# Fitting a helical minibinder to a STAS domain

How do you cover a greasy patch with charges around its rim? This site on a STAS domain-containing protein from Gammaproteobacteria offers a phenylalanine and a spread of aliphatic side chains, alongside arginine, aspartate and glutamate. A binder has to bury the nonpolar surface while leaving those charges access to water or a partner.

Target sequence: MSSLAEIRHEGAFRFTLQGDMSFASARSLLQQSQVLFPVGGDFSLDLSAVQHSDSAGVALLLEWLAAAQAGGGRLEITGLPASMRAIAGVCNLQELLPLDEEE

The starting minibinder, 92 residues long: NKEKEQDIRLIYILVKLLYKLIVKKIKKVKKELKKMSKEEKKKAVKEVVDAANKFKKDIKSYLKEEGLDDEKMISMMKKLEKPVKDLKKAAQ

Predicted complex (target, then binder):
């Protein structure tokens, strides 16, 4: 039986996250990211399979975006849950997120 | 135990950045109130107050579920109360 949440490598530099993105899963997700996410390169993370999220989930995104930028790469987030979009806007995550905005 | 305390410290560090960004946004909205229409004020205040309230609720739920009485996390939640109160007062 898997944990509350799992990051999967989908090939190339693409990743998915499924399950809970929350206080309960935050330590596990940080540990998984340290093993899986590339250092100093571009990669993408698809959140469309996230079933539950809370403020710790937004804080995880902040950490991962900052880490990617510090390493000289770019993290692209897709499928951001609607519950996270409101908090992301309040926290000015667009300054750190390379959101795919339509022009 | 020691592992549980270390986990709590890691979680605290993780969410402290979000706390700081919420406080920063509250202060920014407060400074910009005079430039906003009545409807813009209502929306901006509601959005940031709702975010602060959700952040507090999520921490309370985490501490309750873990049976924890962590002073740093409780203090962080409580430190949001004054900025929210000041913003609501300024927006009246």

The binder meets the target with its first two helices. Each mutant is built on and compared with the current lead, initially the starting design. All structures and outcomes here are computed predictions, not measurements.

## L18H

Does L18H make the association less stable? Yes, the predicted association is far less stable. Binder L18, on helix 1, nestles among target S55, V58, A59, L62 and C91. Histidine yields no reliable pose, probably because its polar ring suits this mostly nonpolar patch poorly.

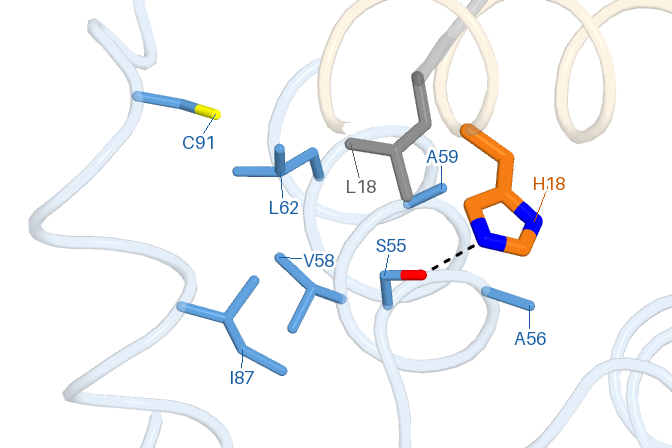
L18H near target S55, V58, A59, L62 and C91, with the old side chain gray, the new one orange and target residues blue. In every panel, a dashed line is a polar contact in that particular model; the text counts only contacts that most of the models share.

## L18E+V48W

Is it true that L18E+V48W would impair recognition? Yes, modelled recognition suffers badly. The binder sits differently, with E18 trading leucine's packing for a hydrogen bond to target S55. On helix 2, V48 grazes target V90, whereas W48 finds no steady partner. Losing leucine is the likelier culprit, though tryptophan may contribute.

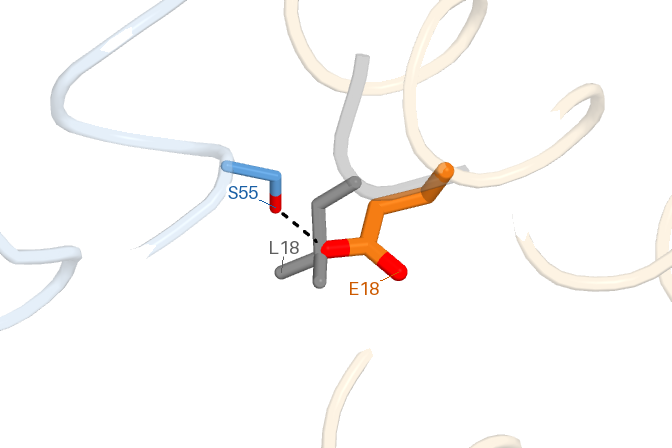
L18E beside target S55, with the old binder laid onto the new pose.

## I59V

In which direction does I59V push binding? Upward, in the prediction. Both residues rest against target F23 from helix 2, valine being one carbon smaller. Binder L14 loses contact with target L60 and E63, and binder V15 with target A56, so the contacts don't explain the gain. This mutant becomes the current lead.

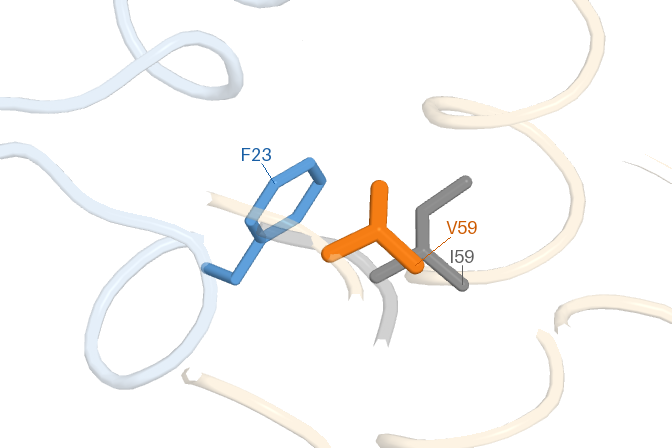
I59V beside target F23.

## I11A+I13R

Does I11A+I13R lose or gain affinity? It gains predicted affinity. On helix 1, alanine gives up most of I11's packing against target F23, while R13 forms a salt bridge with target E63 where isoleucine has no steady contact. Binder L10 also reaches target A26. The new charge pair is a plausible cause, but neither replacement is tested alone. Both join I59V in the current lead.

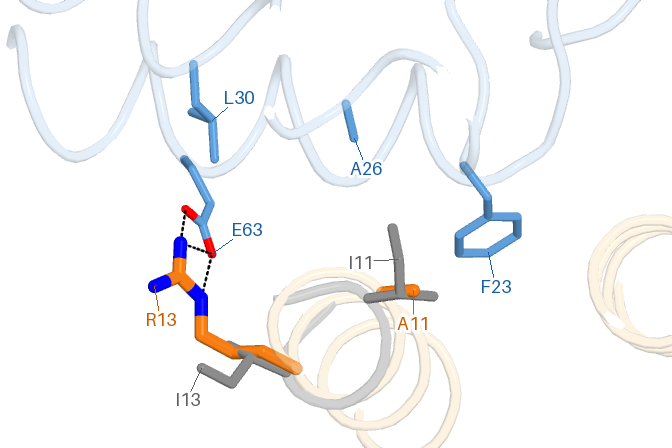
I11A+I13R with target F23, A26, L30 and E63.

## V15I

Does V15I destabilize the complex? No, computed stability is about the same. Either side chain leans on target F23 from helix 1, and the extra carbon appears to add little. The current lead keeps valine.

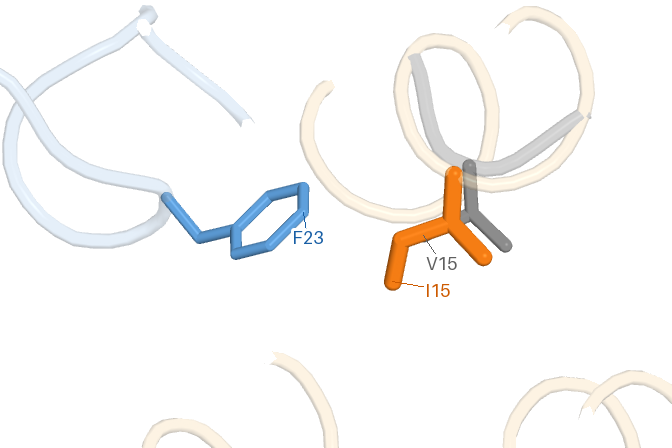
V15I beside target F23.

## Q6K

Q6K would impair recognition: true or false? False, as predicted recognition holds steady. Binder Q6, on helix 1, lies against target R27 and hydrogen-bonds to it. Lysine keeps the packing but swaps the bond for a nearby like charge, suggesting that this bond is dispensable. Q6 stays.

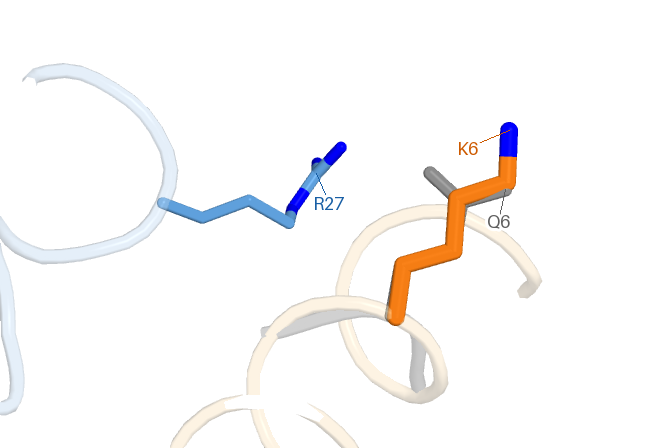
Q6K beside target R27.

## A11L+L14I

Which way does A11L+L14I move binding? Predicted binding goes down. Binder L11 restores packing against target F23, and I14 adds target F23 and A56 to leucine's contact with A59. However, binder E3 loses its backbone hydrogen bond with target R27. Extra bulk near the phenylalanine may shift helix 1, though either replacement could be responsible.

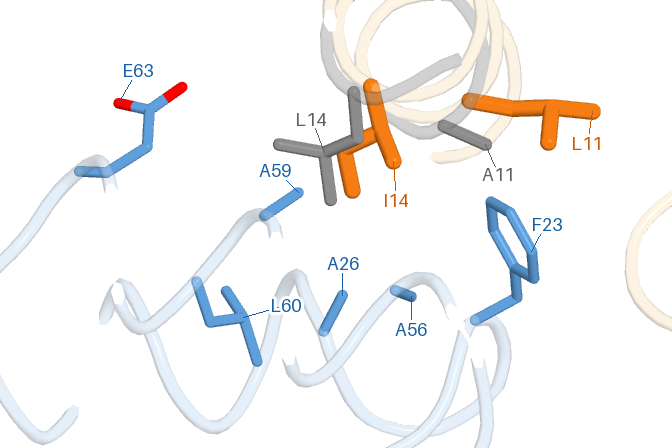
A11L+L14I with target F23, A56, A59 and their neighbors.

## Q6K+K31R

Does Q6K+K31R gain or lose affinity against the current lead? Neither, by the prediction. Binder K6 again puts positive charge beside target R27, while position 31, farther along helix 1, makes no lasting target contact as lysine or arginine. Neither replacement is kept.

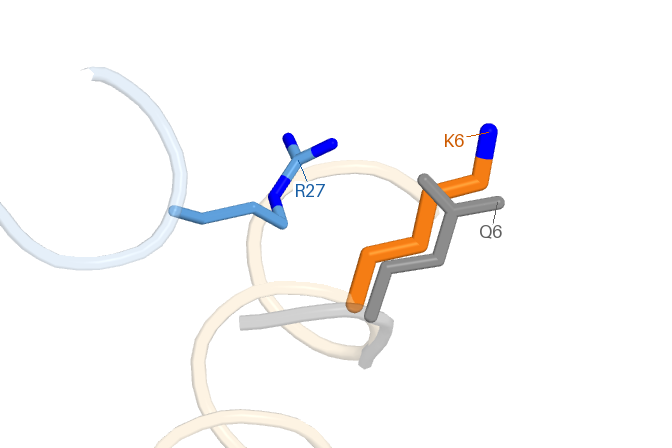
The Q6K replacement and target R27.

## E47K

Does E47K make the association less stable? No, modelled stability hardly changes. Both side chains only brush target V90 from helix 2, so the position seems too peripheral for a charge reversal to matter. E47 stays.

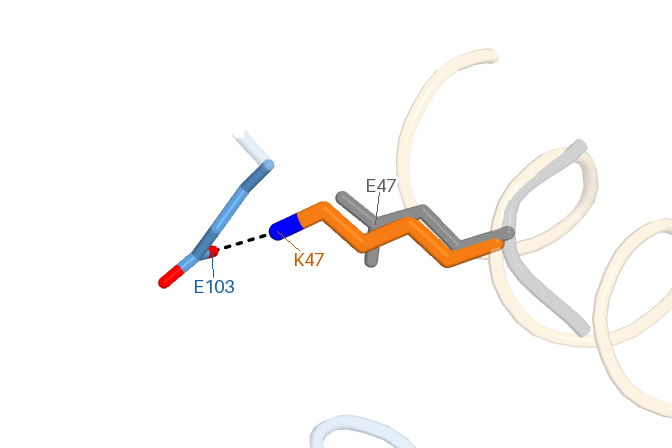
E47K with target E103.

## V15I+E47K

Is it true that V15I+E47K would hurt recognition? No, it is expected to stay level. Each position keeps its partner, target F23 and V90 respectively. Binder A11, L14 and L18 gain packing against target F23, while binder L17 lets go of target A59 and L62. These shifts may cancel out, and the current lead stands.

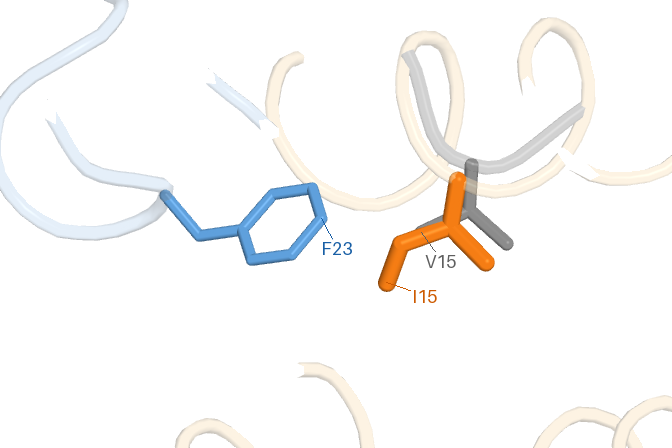
The V15I replacement and target F23.

## D7E+V15P

Where does D7E+V15P push binding? Sharply downward, as computed. Binder E7 preserves aspartate's salt bridge to target R27, and P15 still touches target F23, but binder E3 and Q6 lose their hydrogen bonds to the arginine. Proline lacks the backbone NH that a helix relies on, so distortion of helix 1 is a reasonable, unproven explanation.

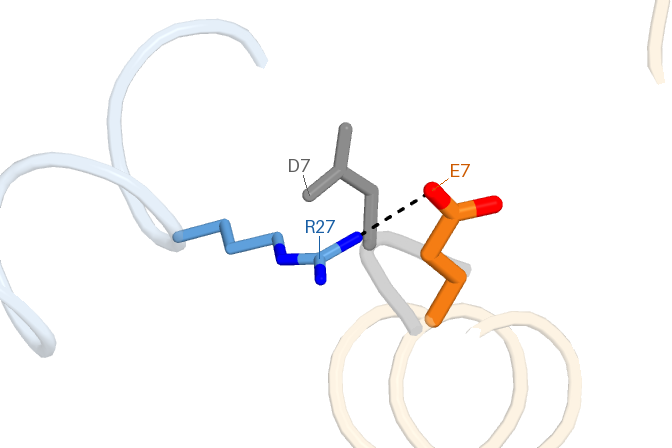
D7E beside target R27, with the old binder laid onto the new pose.

## E3A+A11Y

Is affinity lost or gained with E3A+A11Y? Predicted affinity drops. Binder Y11 turns alanine's glancing contact with target F23 into packing and a hydrogen bond to its backbone. Near the start of helix 1, however, A3 forfeits E3's salt bridge and backbone hydrogen bond with target R27. The missing charge, the added bulk or both could be at fault.

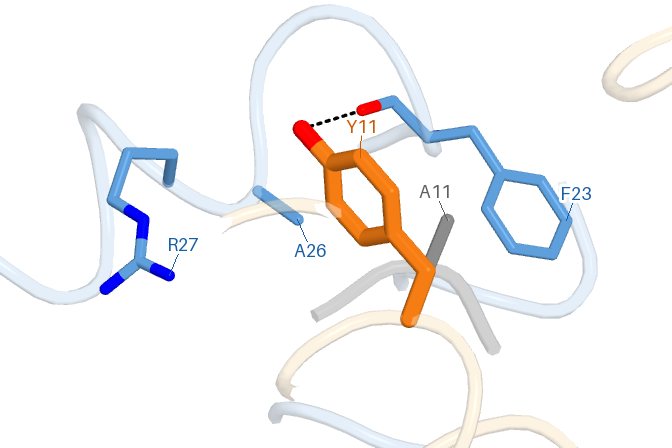
A11Y with target F23, A26 and R27.

## E47W+D58K

Does E47W+D58K destabilize the association? Yes, the prediction is far weaker, with no trustworthy pose. In the current lead, E47 only skims target V90, whereas D58 on helix 2 hydrogen-bonds to both the side chain and backbone of target S55, despite target D54 nearby. Lysine cannot accept such bonds. Since E47K is tolerated, D58K is the stronger suspect, although tryptophan is not cleared.

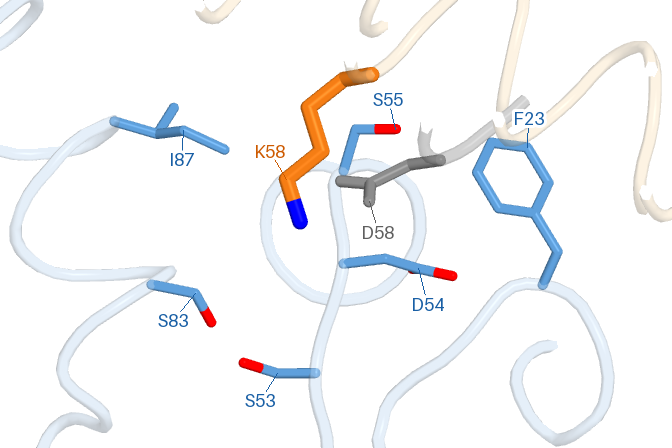
D58K with target D54, S55 and surrounding residues.

## L14Y

Would L14Y impair recognition? No, predicted recognition stays steady. Binder L14 contacts target A59, while tyrosine also reaches target A26, L60 and E63, hydrogen-bonding to the last. Binder L17 meanwhile loses target L62. The wider reach brings no clear benefit, so leucine stays.

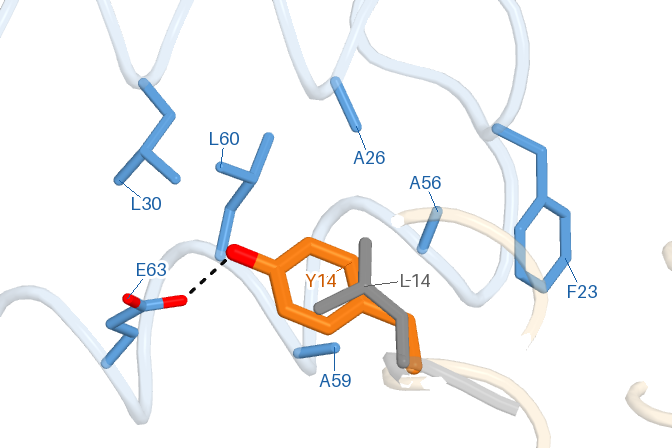
L14Y with target A26, A59, L60 and E63.

## A51K+Y62W

In which direction does A51K+Y62W take binding? Modelled binding falls. On helix 2, A51 fits against target I87 and V90, but lysine keeps only V90. Binder Y62 covers target F23 and A24, but tryptophan keeps only F23. Helix 1 contacts also rearrange. Both larger residues may fit less well, though their effects cannot be separated.

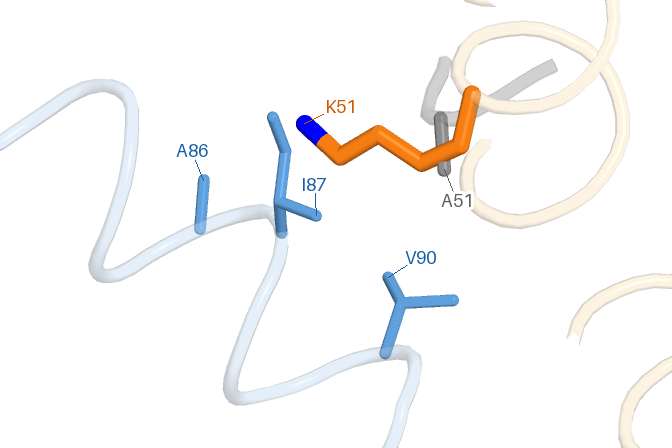
A51K with target A86, I87 and V90.

## D7W

Does the D7W mutant lose or gain affinity? It loses a great deal of predicted affinity. Tryptophan lies against target R27 but cannot replace aspartate's salt bridge, and binder E3 and Q6 lose their hydrogen bonds there too. The acid probably helps hold this end of helix 1 in place.

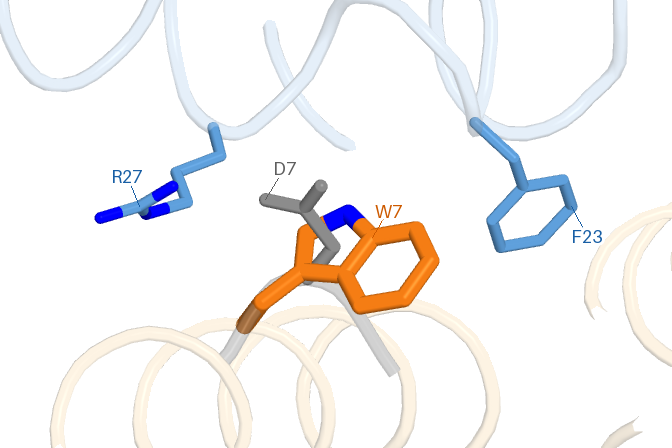
D7W with target F23 and R27.

## Q6D+L18H

Does Q6D+L18H make the complex less stable? Yes, computed stability declines. Binder D6 scarcely reaches target R27, and H18 hydrogen-bonds to target S55 while trading target A59 for V58. The pose shifts, separating binder K25 and A51 from target V90, and binder L21 from target C91. This fits the earlier cost of a polar residue at position 18, though Q6D may also matter.

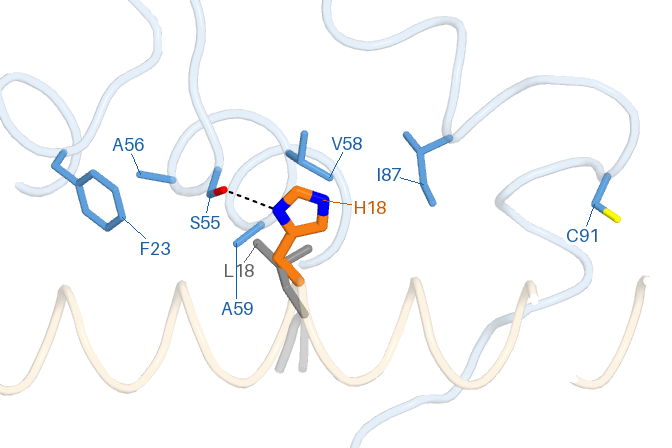
L18H with target S55, V58, A59 and their neighbors.

## The resulting design

The best design overall is I11A+I13R+I59V. It is predicted to bind far better than the start, with a confidently modelled interface.

Final sequence: NKEKEQDIRLAYRLVKLLYKLIVKKIKKVKKELKKMSKEEKKKAVKEVVDAANKFKKDVKSYLKEEGLDDEKMISMMKKLEKPVKDLKKAAQ

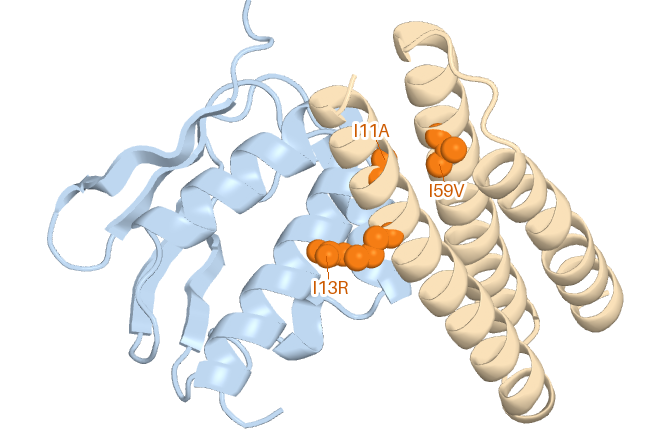
The final complex, with the target pale blue, the binder pale orange and the side chains of I11A+I13R+I59V as orange spheres.

## What this target wants

The predictions favor a nonpolar center: binder L14, L17 and L18 against target A59, and binder V15, V59 and Y62 around target F23. Leucine at 18 fares better than the polar alternatives tried, and valine beats isoleucine at 59. Position 14 tolerates tyrosine, and 15 isoleucine. Alanine appears preferable at binder positions 11 and 51, though that evidence comes from paired replacements.

At the rim, they favor matched polar partners: binder D7 and E3 for target R27, binder R13 for target E63, and binder D58 as a hydrogen-bond acceptor for target S55. Of these, only D7 is probed alone.

The predictions argue against polar residues at binder position 18, removing the acid at 7 and, less directly, lysine at 58 or proline within helix 1. They also give little reason to enlarge a side chain just to touch more of the target.